Biochemist: The target is a bacterial cyclic nucleotide-binding domain-containing protein.

Target sequence: MQGTQGKAPESQTAQRQLQQAFPDFTEKEIAQLISYLEPRHFSRGETVWQQGDPMEYMGLLVAGVLVVKREGRFPGKNIILAILEKGSLFGEMAVAASHKHSVTIAAMEATQAYVLNSEKARQLFEQQPALAIKLLKKIVVVCGLRLQHTGSRLAELL

Starting minibinder: MSREEKIYEIYKKAYEEFEKNGETYAEFKKQFKEELIKNGIDDLDDKDIDEIFIDMLYLYENENQ

The predicted pose of the binder on its target:
């Protein structure tokens, strides 16, 4: 009994963290989603992906901070696209397409996420289509907001 | 020194401490806001600070290659 307590706290921890970070999902929806997710930790300074790496999973960020960057027009010059905090998604294109990452993502501080790999995403879409649609709608909104933000920054530079 | 130049100077100092001391981003924002207020700048919210951070990180990343 005591030897299995770590697994029960892991599930309760995931439920609490995901509910806090993603309040637009109900408690029941988070409970359903957890069975498709795997915890992932990144240390300060750790690279999550390099630009050009194969897309294998998306992440739901519940603690810490990630930076999103890519190489610009000139070799060795990076463009900072975003700072991601609790409640953010990253690598979301992995659930829609099999592509290489167009960006590098790195942790600016100790970071906790829950990841949905491509295989589990496929299972989620097949087994829980209503939940999958809700997740896809969130991805669309997040991408739209990021596009708006990038457009505003570009307008300030011109 | 312009307001914008003053803000970036304060930011640069706070960013150097962030890197040196291994601070969290929340700690950086708190420290930066406190320094801005000490210098008479009290009208920047968290969104403004995020934008400034992105701009400064861009400069830092491209100077240390």
């Amino acid at each position: 009994m005591q030897g299995t307590q770590g697994k029960a706290p892991e599930s309760q921890t995931a439920q609490r963290q995901l509910q806090q970070a993603f309040p637009d999902f109900t408690e029941k929806e988070i409970a359903q989603l957890i069975s498709y997710l795997e915890p992932r930790h990144f240390s300060r300074g750790e690279t999550v992906w390099q630009q050009g790496d194969p897309m294998e999973y998306m992440g739901l960020l519940v603690a810490g901070v990630l930076v999103v960057k890519r190489e610009g027009r000139f070799p060795g010059k990076n463009i900072i696209l975003a700072i991601l905090e609790k409640g953010s998604l990253f690598g979301e294109m992995a659930v829609a397409a099999s592509h290489k990452h167009s960006v590098t993502i790195a942790a600016m501080e100790a970071t906790q996420a829950y990841v949905l790999n491509s295989e589990k995403a496929r299972q989620l879409f097949e087994q829980q289509p209503a939940l999958a649609i809700k997740l896809l709608k969130k991805i669309v909104v997040v991408c739209g907001l990021r596009l708006q933000h990038t457009g505003s920054r570009l307008a300030e530079l011109l | 020194m312009s307001r914008e130049e003053k803000i970036y100077e304060i930011y640069k100092k706070a960013y150097e401490e962030f890197e040196k001391n291994g601070e969290t981003y929340a700690e950086f924002k708190k420290q930066f806001k406190e320094e801005l207020i000490k210098n008479g700048i009290d009208d920047l919210d968290d969104k403004d600070i995020d934008e400034i951070f992105i701009d400064m990180l861009y400069l830092y990343e491209n100077e240390n290659q």

Structural biologist: However plausible they sound, all the structures and binding effects here are computed, not measured.

Biochemist: What does E19L+F53M do in the first round?

Structural biologist: It is expected to give a much stronger binder and becomes the reference, the design we build on and compare against. Position 19, in the first helix, only grazes target R44 before and after. In the third helix, M53 gives up the phenylalanine's packing on target I83 and M108, while binder N62 gains a backbone hydrogen bond to target K77. These contacts hardly explain so large a gain, and neither substitution can take sole credit.

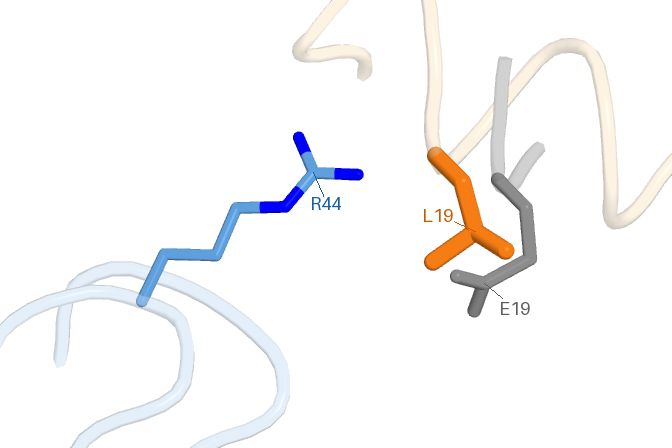
E19L beside target R44, with the old side chain gray, the new one orange and target residues blue. Only one of the repeated predictions is pictured each time, with dashes for its possible hydrogen bonds; the discussion ignores those that don't recur across predictions.

Biochemist: How about F18L+E51L+Y58F?

Structural biologist: It scores far below the reference. Binder position 18 loses its backbone hydrogen bond to target R44 and its packing on target M108. L51 still rests on target H149, and F58 keeps target N78 and I79 while adding I80. The binder's links from E61 to target K69 and from N62 to target K77 also disappear.

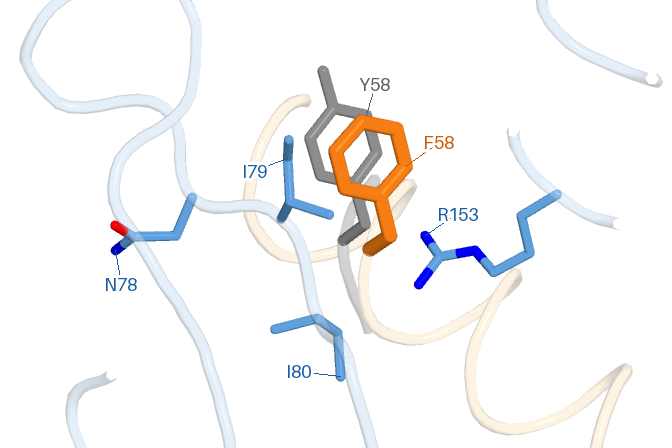
Y58F with target N78, I79, I80 and R153.

Biochemist: And L57A?

Structural biologist: That is expected to hurt badly. L57, in the third helix, lies against I80 on a target strand, and with alanine the binder cannot be placed reliably. A methyl group is probably too small to cover this hydrophobic surface.

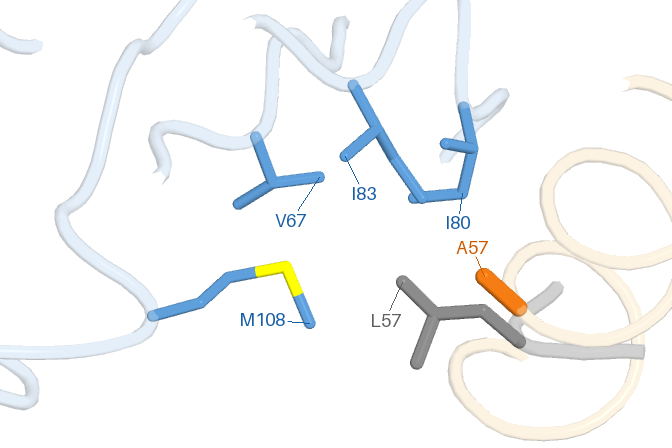
L57A with target V67, I80, I83 and M108.

Biochemist: What does reversing a charge with E51R do?

Structural biologist: It scores about level with the reference, so E51 stays. Glutamate packs against H149 on a target helix, whereas arginine forms a salt bridge with target E156, apparently an even trade.

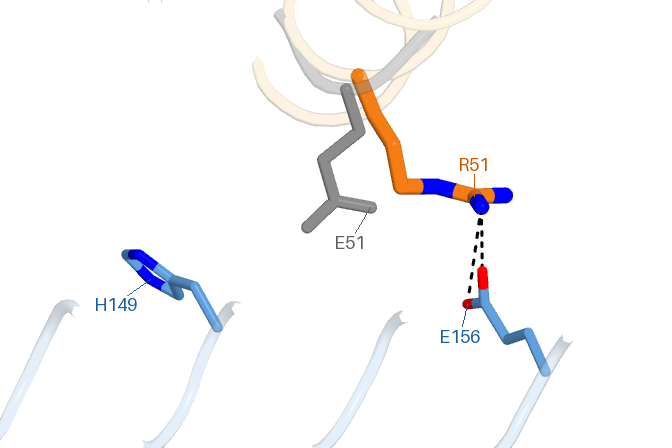
E51R with target H149 and E156.

Biochemist: What about F18L alone?

Structural biologist: It is expected to be a much weaker binder. The backbone hydrogen bond to target R44 and the packing on target M108 go, leaving leucine just brushing R44. This substitution could by itself account for the second round's drop.

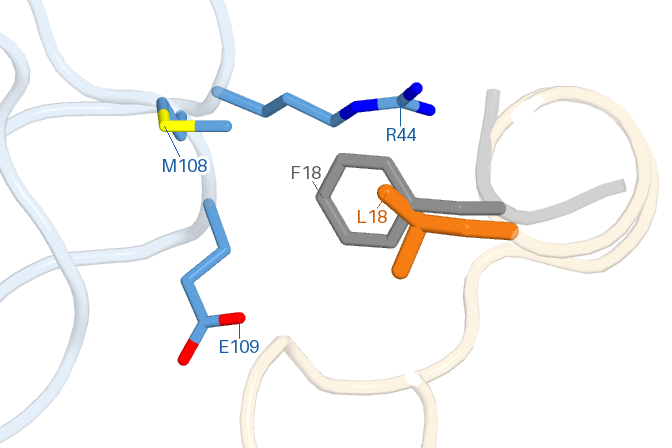
F18L with target R44, M108 and E109.

Biochemist: How does Y58S fare?

Structural biologist: It is expected to help, and joins the reference. The tyrosine, in the third helix, lies against target N78 and I79. Serine instead touches target I80 and hydrogen bonds to its backbone, suggesting that a small polar group suits this strand's exposed main chain.

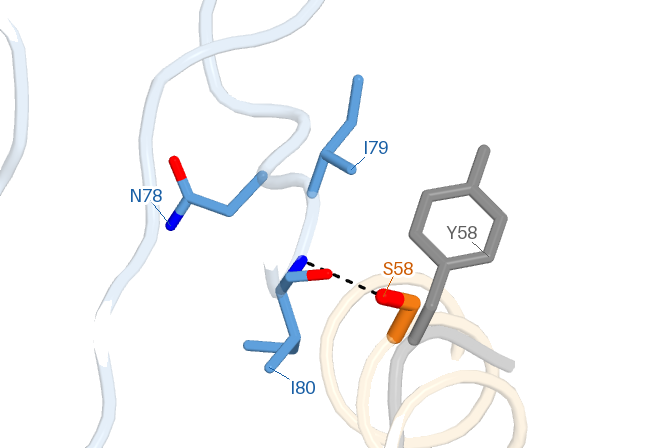
Y58S with target N78, I79 and I80.

Biochemist: What happens with G22T+Y25D?

Structural biologist: The pair scores far below the reference, with no dependable bound arrangement. G22, in a binder loop, normally makes a backbone hydrogen bond to target R44. Y25, in the second helix, covers target V65, I83 and M108 and makes a backbone hydrogen bond to target E109. A charge on that greasy patch is a likely problem, though losing glycine's flexibility may matter too.

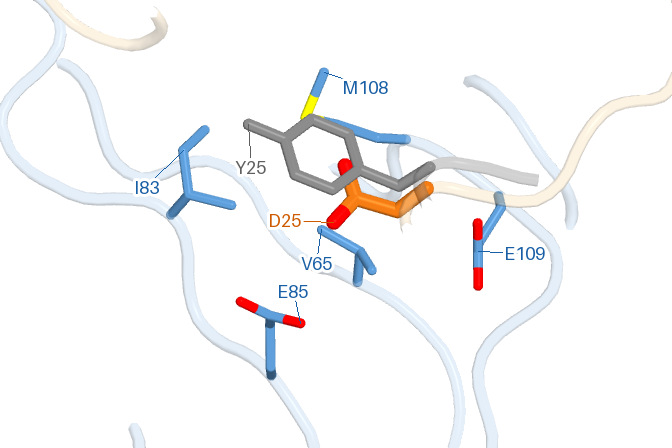
Y25D, overlaid on the reference pose, with target V65, I83, E85, M108 and E109.

Biochemist: And E23D, in that same loop?

Structural biologist: It is expected to make little difference, and E23 remains. Both residues make a backbone hydrogen bond to target R44, which presumably depends little on side-chain length.

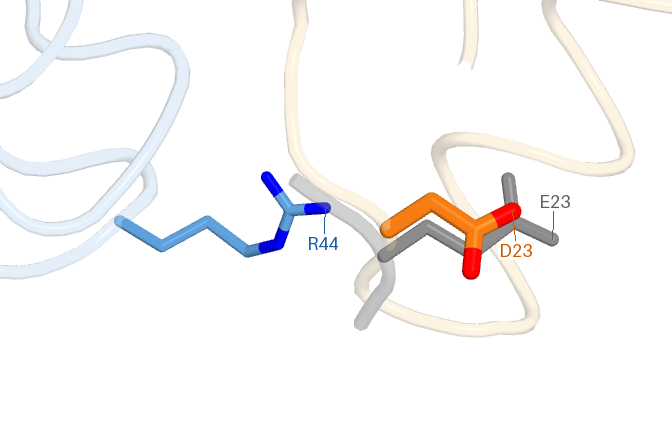
E23D beside target R44.

Biochemist: What comes of L57N+Q65F?

Structural biologist: A much weaker binder is expected, and its placement is uncertain. In the reference, L57 contacts target I80 and M108, and the terminal Q65 hydrogen bonds to the backbone of target G76. Asparagine brings a polar amide to a hydrophobic site and phenylalanine's ring cannot supply that bond, so either could contribute.

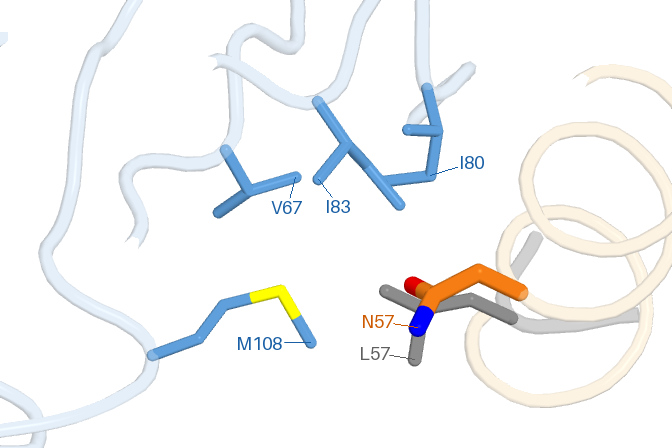
L57N with target V67, I80, I83 and M108.

Biochemist: How about L57D+E61A?

Structural biologist: It scores far below the reference, again without a trustworthy pose. It removes both the leucine lying on target I80 and M108 and the glutamate paired with target K69. Burying aspartate is probably costly, but this round cannot separate the two effects.

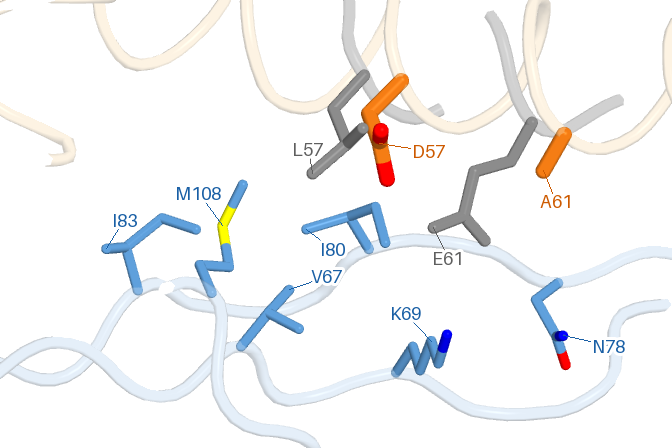
L57D+E61A with target V67, K69, N78, I80, I83 and M108.

Biochemist: What does Y15H do in the first helix?

Structural biologist: It is expected to hurt. Y15 only skims target M108, and histidine makes no lasting contact. Binder F18 also loses its backbone hydrogen bond to target R44, so the tyrosine may help position its neighbor.

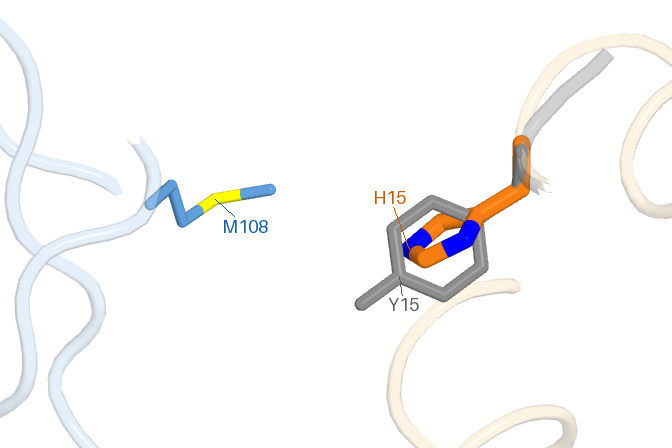
Y15H beside target M108.

Biochemist: And D50H+N62Q+Q65N?

Structural biologist: This scores above the reference, and all three are carried forward. In the third helix, H50 reaches target I83, whereas D50 has no stable partner. Q62 keeps the asparagine's packing on target K77 and its bond to the backbone of target N78, and adds a backbone hydrogen bond to K77. Position 65 switches its hydrogen bond from target G76 to K77. Binder K29 gains a salt bridge with target E85, while binder E61 trades its bridge with target K69 for packing on I80. The credit belongs to the set.

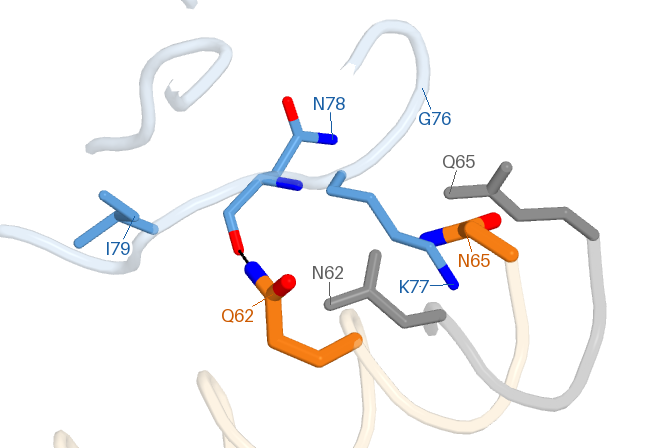
N62Q+Q65N with target G76, K77, N78 and I79.

Biochemist: Where does I54V+L57Y land?

Structural biologist: It scores far below the new reference. Binder I54 spans target I80, A82 and I83, but valine retains only I83. Y57 adds target V67 and I83 to the leucine's contacts, yet binder S58 and Q62 lose their bonds to the target backbone at I80 and N78, and binder E61 leaves I80. The third helix may be seated differently.

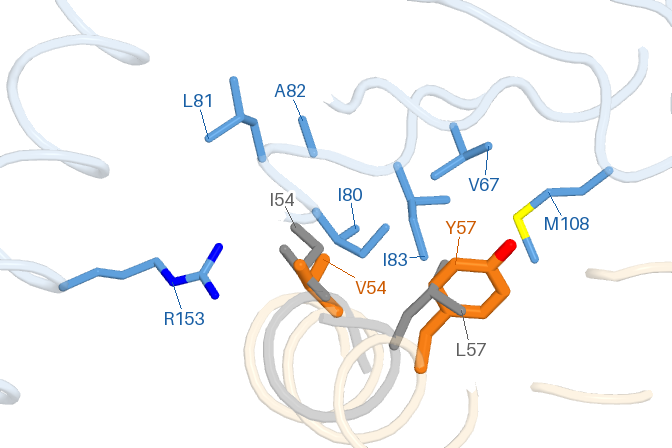
I54V+L57Y with target V67, I80, L81, A82, I83, M108 and R153.

Biochemist: What about Q31K+L57Y?

Structural biologist: That is expected to hurt greatly. Position 31, in the second helix, makes no consistent target contact either way. Y57 again reaches target V67, but binder F18 and E23 lose their backbone hydrogen bonds to target R44, and F18 comes off target M108. Tyrosine is the common suspect in these two rounds.

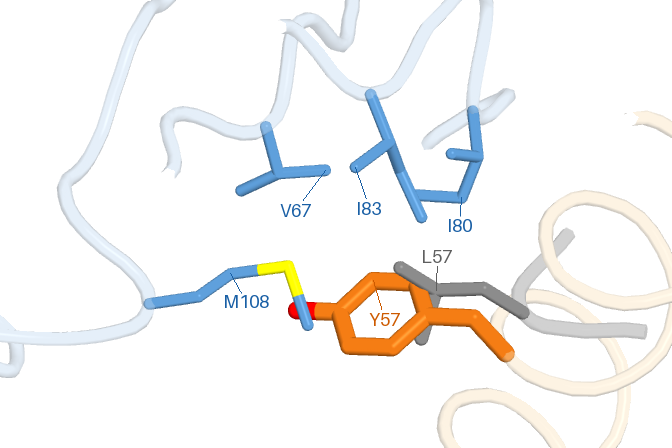
L57Y with target V67, I80, I83 and M108.

Biochemist: How does G22Q+I52V compare?

Structural biologist: It scores about the same, so the reference stands. Where glycine only grazes target R44, Q22 packs against it and makes a backbone hydrogen bond, but binder F18 loses its own bond there, perhaps canceling the gain. Position 52 has no regular target partner with either residue.

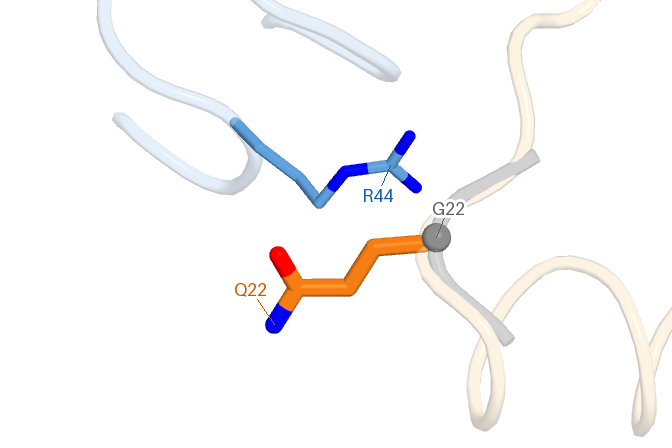
G22Q beside target R44.

Biochemist: And L57Y by itself?

Structural biologist: It is expected to be a far weaker binder. Tyrosine keeps target I80 and M108 and adds V67, but F18 loses target M108, H50 loses target I83, and S58 loses its bond to the target backbone. The bulky ring seems to win its extra contact by disturbing the surrounding fit.

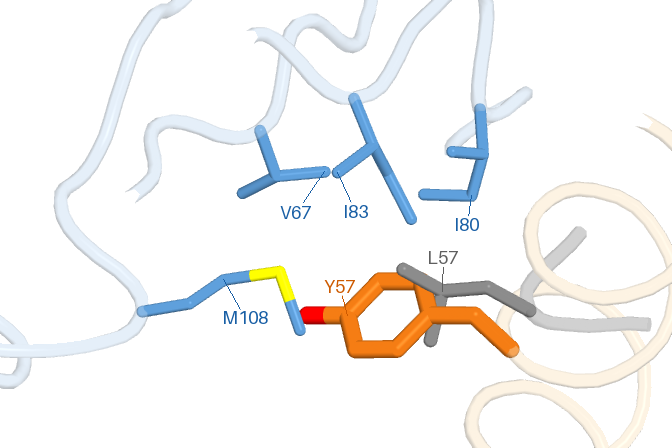
L57Y with target V67, I80, I83 and M108.

Biochemist: What does F18M give?

Structural biologist: It scores below the reference. F18 packs against target R44 and M108 and makes a backbone hydrogen bond to R44, while methionine merely brushes M108. Together with F18L, this suggests that hydrophobicity is not enough and the ring's shape matters.

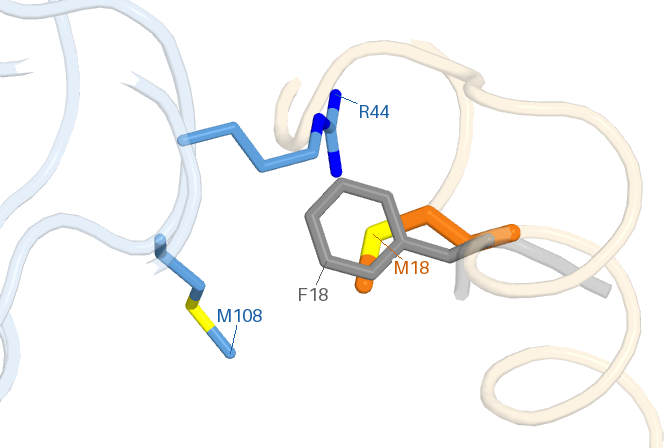
F18M with target R44 and M108.

Biochemist: How about T24S+E61K?

Structural biologist: It is expected to hurt considerably. Binder loop position 24 stays in marginal contact with target E109, while K61 loses the glutamate's packing on target I80. F18's packing and E23's bond to target R44 vanish, as does N65's bond to target K77. Repulsion from target K69 is plausible, but E61K is not tested alone.

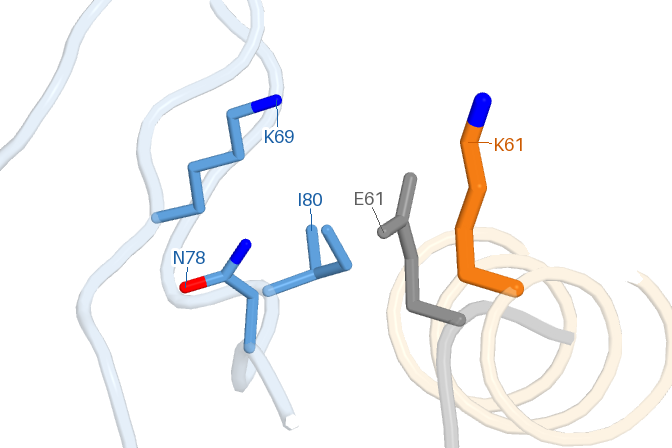
E61K with target K69, N78 and I80.

Biochemist: And F18L+L57K+S58N?

Structural biologist: It scores far below the reference. L18 loses the ring's contacts with target R44 and M108. K57 still lies on target I80 and M108, but brings a charge there, and N58 preserves serine's contacts with target I80. Binder E23 and Q62 lose backbone hydrogen bonds to target R44 and K77, and E61 slips off target I80. Since F18L is damaging alone, we learn little about N58.

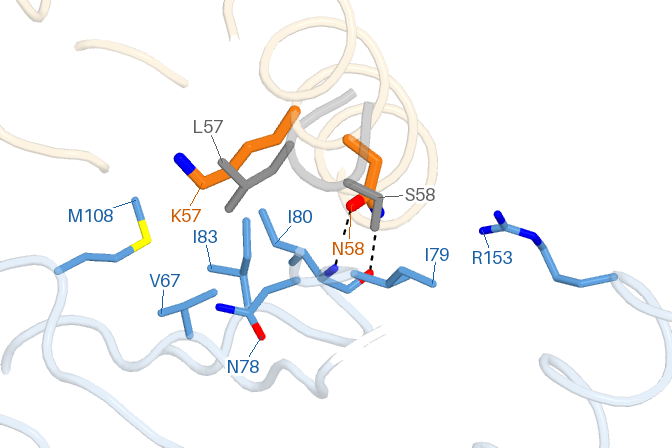
L57K+S58N with target V67, N78, I79, I80, I83, M108 and R153.

Biochemist: Which design comes out best overall?

Structural biologist: The one carrying E19L+D50H+F53M+Y58S+N62Q+Q65N. It is expected to be a much stronger binder than the starting design, and its interface is predicted with confidence.

Final sequence: MSREEKIYEIYKKAYEEFLKNGETYAEFKKQFKEELIKNGIDDLDDKDIHEIMIDMLSLYEQENN

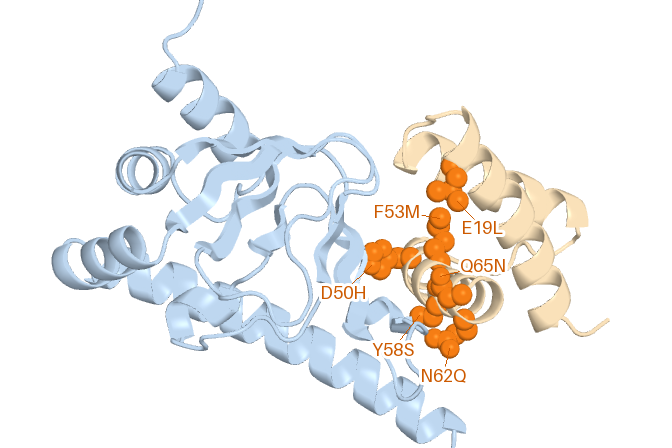
The final complex, with the target pale blue, the binder pale orange and side chains that differ from the start as orange spheres.

Biochemist: So what does this target want from a binder?

Structural biologist: The predictions favor closely fitted hydrophobic cover over target V65, I80, A82, I83 and M108, supplied by binder F18, Y25, I54 and L57. The clearest preferences are phenylalanine at 18 and leucine at 57, where both alanine and tyrosine fare much worse. The evidence for an aromatic at 25 and isoleucine at 54 comes only from combined substitutions.

Around that core, they favor tyrosine at binder position 15 and a small hydrogen-bonding serine at 58. L19 and M53 are favored as a pair, and H50, Q62 and N65 as a set, with the latter two holding the target around K77. Salt bridges from K29 to target E85 and from D55 to target R153 complete the modeled interface, while binder positions 22, 23, 51 and 52 tolerate some change.

They argue against charged or polar replacements at 25 and 57, and tentatively against lysine at 61. They also disfavor extra bulk that gains a local contact while costing the backbone hydrogen bonds at target R44 or along target K77 to I80.